# Side-chain substitutions in an antibody Fv designed against a Nitrososphaeria phage protein

Target, a phage protein from Nitrososphaeria: MVRVIVSTLSPLDDNRWSYHVEVTESDGSGSQTRHKVSMDKEYYEKISNGIIGPEDFVKKSFEFLSKREDKDSILKEFNIKQIREYFPEYETEIKKTIREA

Starting antibody Fv: VH: QVQLQQPGTDLVKPGASVKLSCKASGYTNPYIAIHWVKQRPGQGLEWIGNIFLNEGYANQNEKFKNKATLTVDKSSSTAYMHLSSLTSEDSAVYYCAIITLRSSYWGQGTTLTVSS VL: DIVMTQSQKFMSTSVGDRVSVTCKASQNVDDDVAWYQQKPGQSPKALIYSASNRASGVPDRFTGSGSGTDFTLTISDVQSEDLTEYFCEQLYEIPYTFGGGTKLEIK

Predicted complex (target, then binder):
Amino acid sequence: MVRVIVSTLSPLDDNRWSYHVEVTESDGSGSQTRHKVSMDKEYYEKISNGIIGPEDFVKKSFEFLSKREDKDSILKEFNIKQIREYFPEYETEIKKTIREA
Amino acid sequence: QVQLQQPGTDLVKPGASVKLSCKASGYTNPYIAIHWVKQRPGQGLEWIGNIFLNEGYANQNEKFKNKATLTVDKSSSTAYMHLSSLTSEDSAVYYCAIITLRSSYWGQGTTLTVSS
Amino acid sequence: DIVMTQSQKFMSTSVGDRVSVTCKASQNVDDDVAWYQQKPGQSPKALIYSASNRASGVPDRFTGSGSGTDFTLTISDVQSEDLTEYFCEQLYEIPYTFGGGTKLEIK
Repeated sequence: MVRVIVSTLSPLDDNRWSYHVEVTESDGSGSQTRHKVSMDKEYYEKISNGIIGPEDFVKKSFEFLSKREDKDSILKEFNIKQIREYFPEYETEIKKTIREA
Repeated sequence: QVQLQQPGTDLVKPGASVKLSCKASGYTNPYIAIHWVKQRPGQGLEWIGNIFLNEGYANQNEKFKNKATLTVDKSSSTAYMHLSSLTSEDSAVYYCAIITLRSSYWGQGTTLTVSS
Repeated sequence: DIVMTQSQKFMSTSVGDRVSVTCKASQNVDDDVAWYQQKPGQSPKALIYSASNRASGVPDRFTGSGSGTDFTLTISDVQSEDLTEYFCEQLYEIPYTFGGGTKLEIK
């Protein structure tokens, strides 16, 4: 199990945001990885329908990734929509997670 | 208990602006959104938008893009809606709400009256 | 915008009856529909979320059904306190939209 902390970096523009994400192991080791992820406003709106905020969406996406791969295998820099290219179930599962609160 | 406090009434003149408040308490989830809903007398409900208390990000109904501006003060757990260029069509009850997948929590509503 | 239509503005019923309030979406909204009760002078109260799940504290006599475009709120064994107004809402896409409301009246 991991702890995911999301921090908003400066907005790139009105249509795209950048986030710093820290993933820390909960096993007492303190092992941590750091990632920079971008997200398009249009993609956030399409998937979340405004039910959760942008930072929460990024957090839930990393929680999704952490259940399926080791944190050291998560790309260090990517756009959030690329997750669906590696995990075809991502959009369905993240929508379910958002709805289940 | 989750609670939303709104002032009960506000009386303003046409052309003025007003800032409506909604103070949230008793929530534990830091990612809550405050929703704003308009209800004119004898009419249905209109969703104005929502705003996330933790980050101040707002999703808005385009119909209200030039009428309403949503903001938050995270330190006081208070959401605000600024209404500009008021006309009689803005006279309504304005609710704030927290909506979850298991229930919703609504303020008592602020009755805004715009008259000369 | 997705239009939510409640075709009957008023419905007459009696205490003890079963009544069904309908709501039709102008396009598919999956099961992203909530039902609210609103008594005069009060704020809305959620009854049903995700088309069929009762909100916490809502009596068993309230049930929701449907998916896609056609949704129904059914009240079995109607009580006098149920004679008020009901709204549907879609949460499928922004802007979220409400039905026009259905008022239940004593017959």

The site centred on a target loop running from Asn49 to Gly53 and the helix that begins at Pro54. In the starting design, the heavy chain covered much of this stretch and reached target Trp17 and Tyr44, the light chain met target Asn49, and both chains touched target Arg99. Residues are numbered sequentially along each chain.

All structures and binding outcomes described here were computational predictions, and none came from an assay. Each round was compared with the baseline, the best design up to that point.

## Round 1

The heavy chain received leucine in place of Phe52 and glutamine in place of Tyr57, both in CDR-H2. Phe52 had rested on target Ile51, Ile52 and Gly53, and Tyr57 on target Trp17, Tyr44 and Pro54.

Predicted binding was greatly reduced, and the baseline stood. The variant could not be placed reliably on the target. Lost aromatic packing was a likely cause, although this round did not separate the two substitutions.

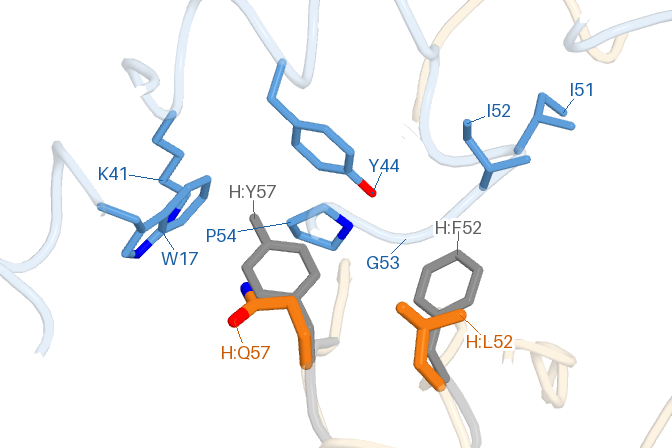
Heavy-chain leucine in place of Phe52 and glutamine in place of Tyr57 are laid onto the earlier pose, with old side chains gray, new ones orange, and target residues, including Trp17, Tyr44 and Ile51, blue. Throughout, dashed lines are the polar contacts of just the one model drawn; the text goes by what most predictions agree on, which may be fewer bonds.

## Round 2

Tryptophan in place of heavy-chain Phe52 was paired with histidine in place of light-chain Tyr92 (CDR-L3). Phe52 had covered target Ile51 to Gly53, while the Tyr92 backbone had hydrogen-bonded to target Asn49.

The variant was predicted to bind worse and was dropped. Its position on the target was uncertain, leaving no dependable contacts to show which substitution was responsible.

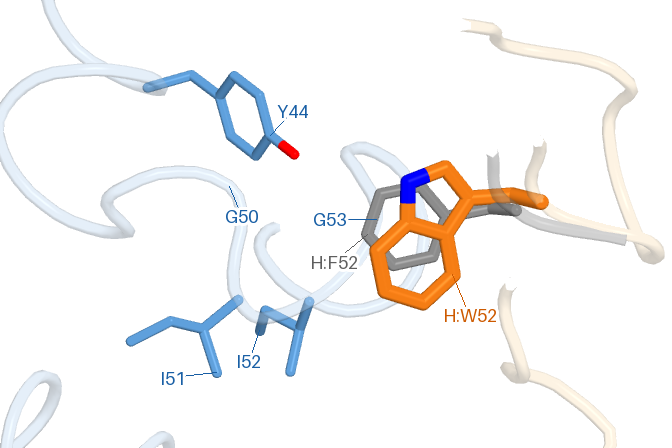
Tryptophan in place of heavy-chain Phe52 is shown with target Tyr44 and Gly50 to Gly53.

## Round 3

CDR-L1 received tyrosine in place of light-chain Asp32, which had formed a salt bridge with target Arg99.

Predicted binding was greatly improved, and this variant became the baseline. Tyr32 lay against target Asn49 and hydrogen-bonded to it. Heavy-chain Glu55 gained a hydrogen bond to the backbone of target Asp56, and heavy-chain Arg102 met target Glu100, bonding to its backbone. Contacts were lost between heavy-chain Asn50 and target Gly50, heavy-chain Tyr57 and target Tyr44, and light-chain Ile94 and target Asn49. A ring with a polar tip probably suited Asn49, and the accompanying rearrangement may also have helped.

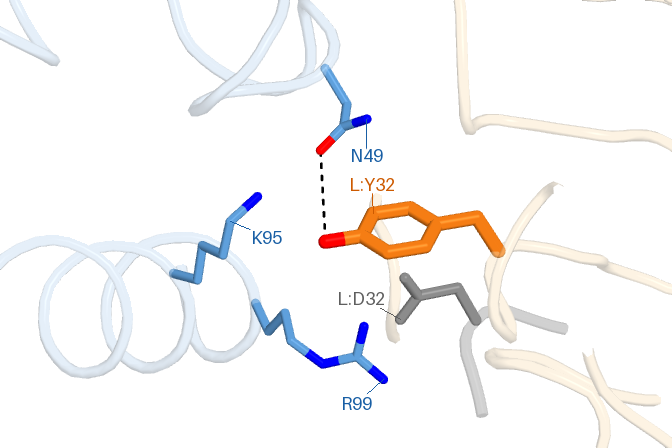
Tyrosine in place of light-chain Asp32 is shown with target Asn49, Lys95 and Arg99.

## Round 4

Alanine was tried in place of heavy-chain Glu55 (CDR-H2). The glutamate had lain along target Gly53, Pro54 and Glu55 and hydrogen-bonded to the backbone of target Glu55 and Asp56, close to the like charge of target Glu55.

The predicted effect was strongly negative, so glutamate stayed. No reliable binding geometry emerged. Backbone NH groups at the start of a helix often welcome a carboxylate, and this benefit plausibly outweighed the nearby repulsion.

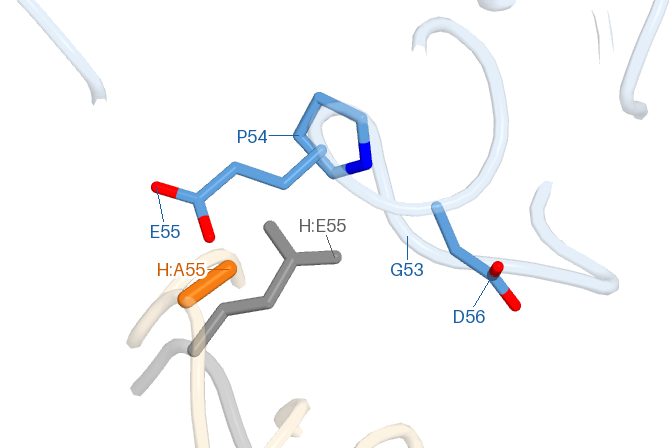
Alanine in place of heavy-chain Glu55 is shown with target Gly53 to Asp56.

## Round 5

The light chain received threonine in place of Tyr32, which had packed against and hydrogen-bonded to target Asn49.

Predicted binding was reduced, and tyrosine was kept. Thr32 only grazed target Arg99, and heavy-chain Glu55 lost its bond to target Asp56. Gains elsewhere, including heavy-chain Tyr57 against target Tyr44, did not compensate. Threonine, like the original aspartate, was probably too short to engage Asn49.

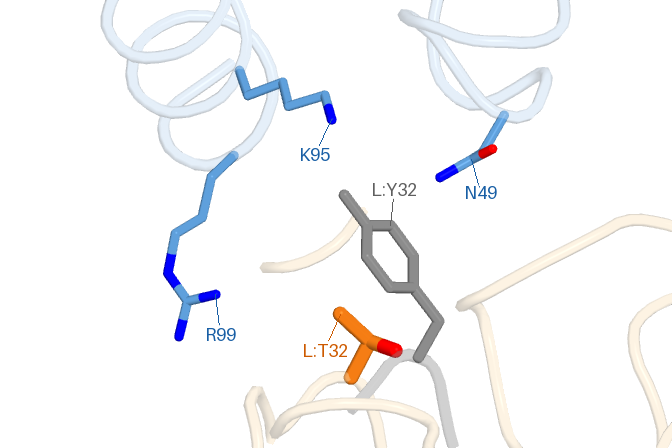
Threonine in place of light-chain Tyr32 is shown with target Asn49, Lys95 and Arg99.

## Round 6

CDR-L3 received leucine in place of light-chain Ile94, which had made only glancing contact with target Asn49 and Gly50.

The variant was predicted to bind better and became the baseline. Leu94 settled against target Glu45 and Gly50. Because the two side chains are isomers, shape was the likely reason: leucine branches farther from the backbone.

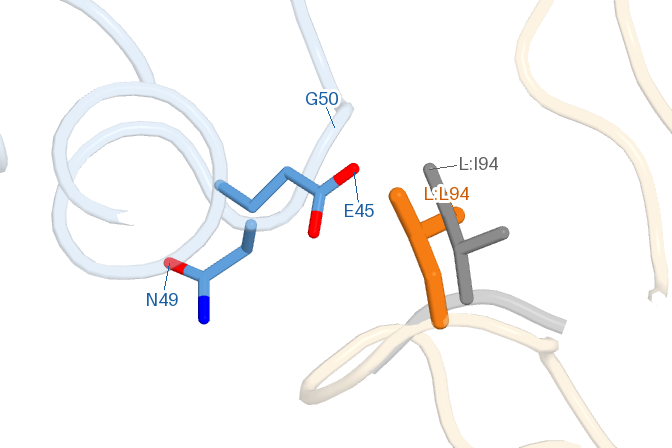
Leucine in place of light-chain Ile94 is shown with target Glu45, Asn49 and Gly50.

## Round 7

Phenylalanine was tried in place of heavy-chain Leu101 (CDR-H3), which had sat against target Ile51 and Arg99.

Predicted binding was sharply reduced, and leucine remained. Phe101 kept both contacts and added target Ile98. Elsewhere, contacts with target Gly50 and Ile51 were gained, while heavy-chain Glu55 lost its bond to target Asp56. The ring may have crowded the interface, but the contacts did not explain so large a decline.

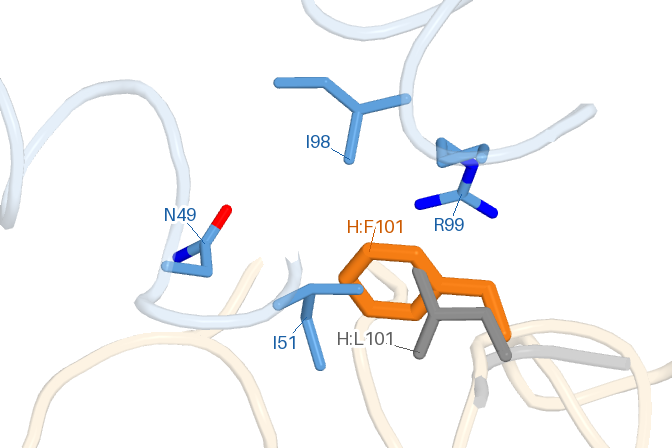
Phenylalanine in place of heavy-chain Leu101 is shown with target Ile51, Ile98 and Arg99.

## Round 8

CDR-L3 received alanine in place of light-chain Tyr96, which had hydrogen-bonded to the backbone of target Asn49 and Gly50.

The predicted effect was negative, and the baseline was retained. Ala96 made no lasting contact with the target, and light-chain Leu94 parted from target Glu45. A methyl group probably could not fill the space that the ring had occupied beside the loop.

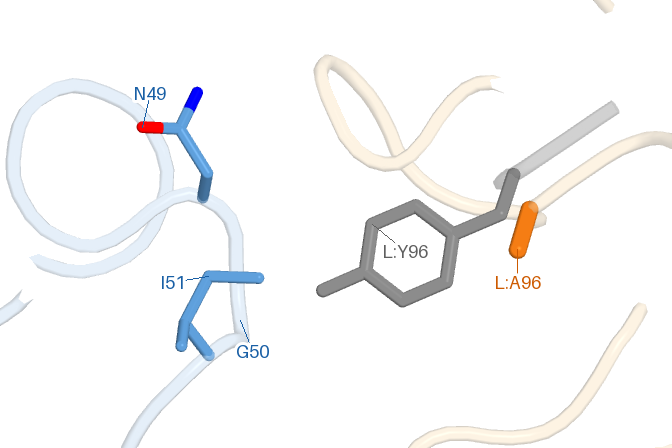
Alanine in place of light-chain Tyr96 is shown with target Asn49, Gly50 and Ile51.

## Round 9

The light chain received phenylalanine in place of Leu94, which had touched target Glu45 and Gly50.

This design was predicted to bind worse and was set aside. Phe94 kept only the Gly50 contact, and heavy-chain Glu55 lost its contact with target Pro54 and its bond to target Asp56. The position appeared to reward leucine's shape more than hydrophobic bulk.

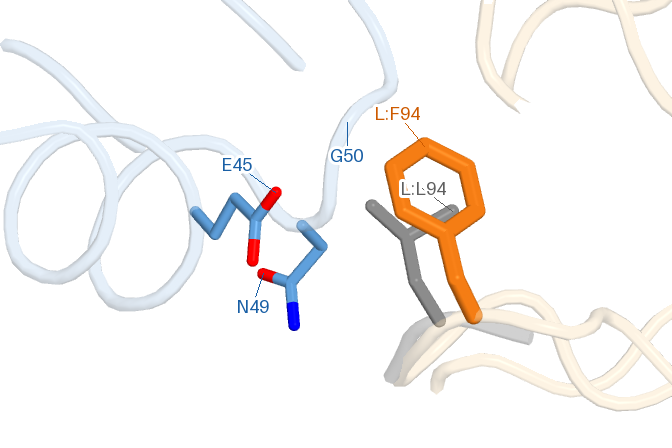
Phenylalanine in place of light-chain Leu94 is shown with target Glu45, Asn49 and Gly50.

## Round 10

Aspartate was tried in place of heavy-chain Tyr57, whose ring had rested on target Trp17, Tyr44 and Pro54.

Predicted binding was greatly reduced, so tyrosine stayed. Modelling gave no trustworthy complex. A short, charged side chain was presumably a poor partner for this largely nonpolar patch.

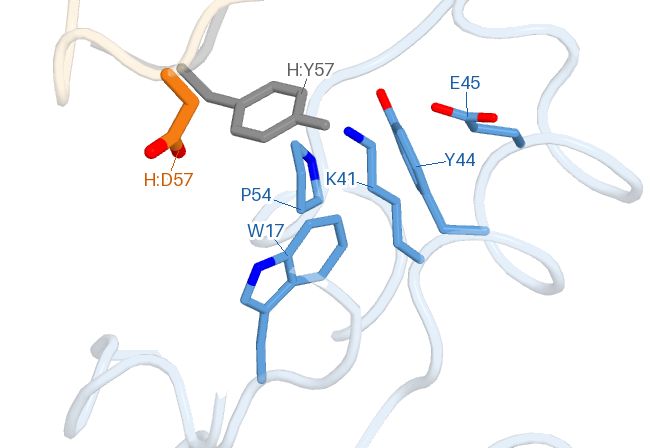
Aspartate in place of heavy-chain Tyr57 is laid onto the earlier pose, with target Trp17, Tyr44 and Pro54.

## Round 11

CDR-H2 received valine in place of heavy-chain Asn50, which only brushed target Gly50 in the baseline.

The variant was predicted to bind far worse and was discarded. It had no well-defined placement, and the faint original contact did not account for the outcome. A branched, nonpolar residue might have disturbed neighbouring antibody side chains.

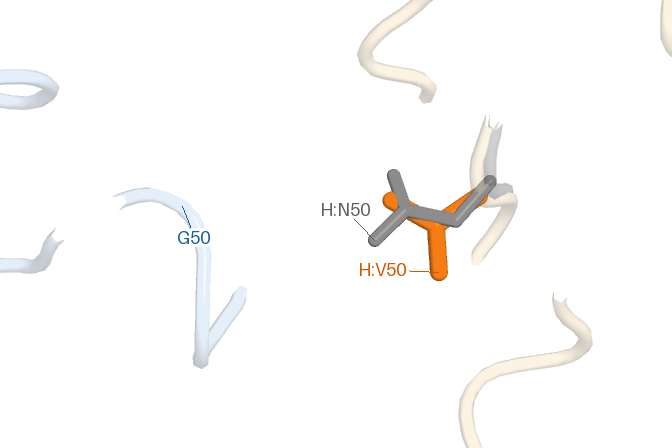
Valine in place of heavy-chain Asn50 is laid onto the earlier pose, with target Gly50.

## Round 12

CDR-H3 received aspartate in place of heavy-chain Arg102, which had leaned on target Glu100 and hydrogen-bonded to its backbone.

The predicted effect was strongly negative, and arginine was kept. The bound arrangement was uncertain. Aspartate lacks arginine's reach and side-chain hydrogen-bond donors, and may also have been repelled by Glu100.

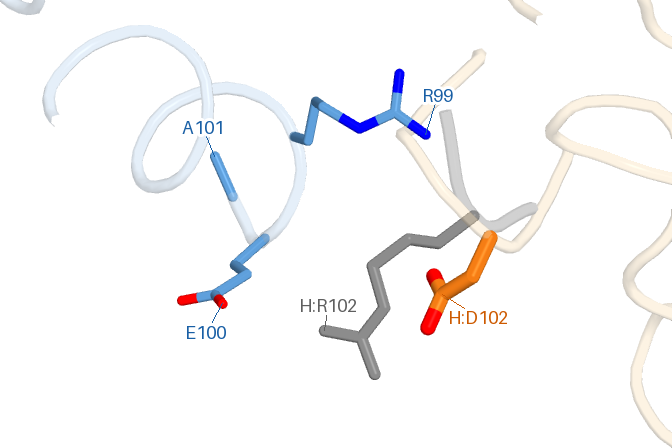
Aspartate in place of heavy-chain Arg102 is laid onto the earlier pose, with target Arg99, Glu100 and Ala101.

## Round 13

The light chain received glutamine in place of Glu93 and phenylalanine in place of Tyr96, both in CDR-L3. Glu93 had made no persistent target contact, whereas Tyr96 had bonded to the backbone of target Asn49 and Gly50.

Predicted binding was improved, and both substitutions entered the baseline. Phe96 packed against target Asn49 and Ile51, while Gln93 still had no steady partner. Heavy-chain Asn50 regained its hydrogen bond to the target Gly50 backbone, heavy-chain Arg102 reached target Arg99, and light-chain Leu91 met target Ile51. Removing the hydroxyl may have let the ring sit closer, but removing the charge at position 93 could also have contributed, and neither substitution was tested alone.

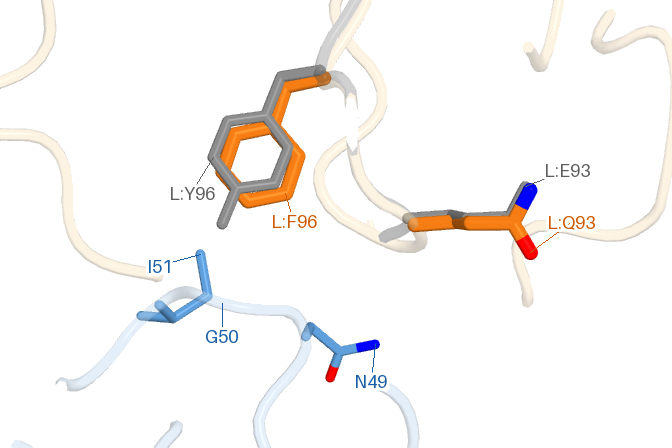
Light-chain glutamine in place of Glu93 and phenylalanine in place of Tyr96 are shown with target Asn49, Gly50 and Ile51.

## Round 14

Glutamine was tried alone in place of heavy-chain Tyr57, which now rested on target Trp17 and Pro54.

Predicted binding was greatly reduced, and the baseline held. The variant could not be positioned with confidence. Together with the aspartate result, this suggested that the missing ring mattered even when no charge was introduced.

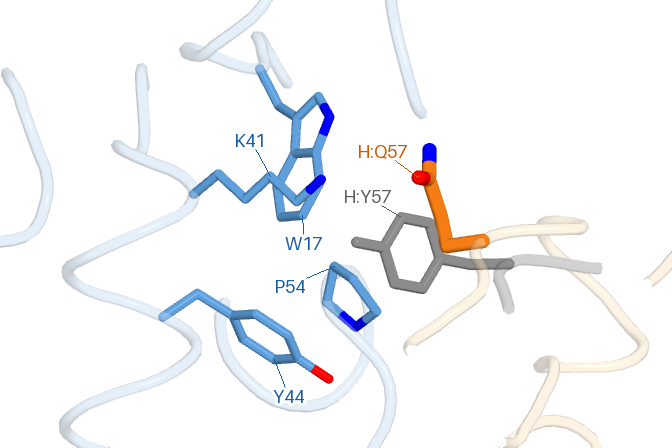
Glutamine in place of heavy-chain Tyr57 is shown with target Trp17, Tyr44 and Pro54.

## Round 15

Tryptophan in place of heavy-chain Phe52 was combined with glutamate in place of light-chain Leu91 (CDR-L3). Both original residues had touched target Ile51, and Phe52 had also covered target Ile52 and Gly53.

The pair was predicted to bind far worse and was not carried forward. Trp52 kept the same partners, but Glu91 scarcely reached Ile51, and the antibody shifted. Heavy-chain Asn54 and Tyr57 gained contacts with target Glu55 and Tyr44, respectively, while hydrogen bonds to the backbone of target Gly50 and Asp56 were lost. A charge beside Ile51, the larger ring, or both may have been responsible.

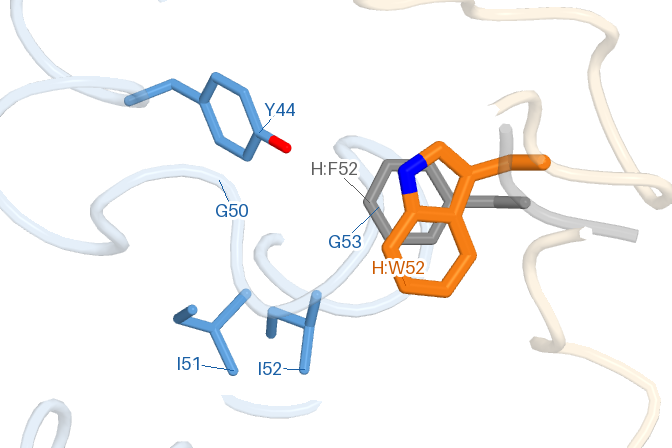
Tryptophan in place of heavy-chain Phe52 is shown with target Tyr44 and Gly50 to Gly53.

## The best design and what the target favors

The best design came from round 13: VH: QVQLQQPGTDLVKPGASVKLSCKASGYTNPYIAIHWVKQRPGQGLEWIGNIFLNEGYANQNEKFKNKATLTVDKSSSTAYMHLSSLTSEDSAVYYCAIITLRSSYWGQGTTLTVSS VL: DIVMTQSQKFMSTSVGDRVSVTCKASQNVDDYVAWYQQKPGQSPKALIYSASNRASGVPDRFTGSGSGTDFTLTISDVQSEDLTEYFCEQLYQLPFTFGGGTKLEIK

It carried four light-chain substitutions: tyrosine in place of Asp32, glutamine in place of Glu93, leucine in place of Ile94 and phenylalanine in place of Tyr96. It was predicted to bind far better than the starting design, and its interface was modelled with confidence.

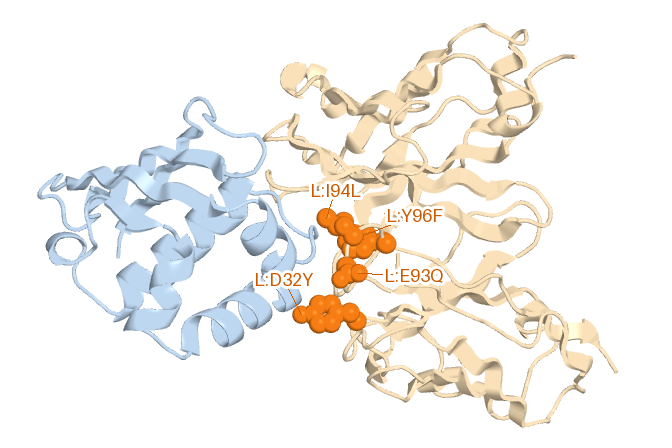
The final complex is shown with the target pale blue, the antibody pale orange and the substituted side chains as orange spheres.

The predictions favored close packing around the target's Asn49 to Gly53 loop, supplied by aromatic rings at heavy-chain 52 and light-chain 32 and 96, and leucines at heavy-chain 101 and light-chain 91 and 94. In the heavy chain, they also favored tyrosine at 57 against target Trp17 and Pro54, and polar side chains that bonded to the target backbone: Asn50 at the loop, Glu55 at the start of the helix and Arg102 at target Glu100. Target Arg99 ended with a salt bridge to light-chain Asp31 and a hydrogen bond to light-chain Ser50, neither of which was varied.

The predictions disfavored non-aromatic replacements for the interface rings, phenylalanine at heavy-chain 101 or light-chain 94, and loss of the heavy chain's backbone-binding side chains. Tryptophan at heavy-chain 52 and a negative charge beside target Ile51 also looked unfavorable, although both were seen only in paired substitutions.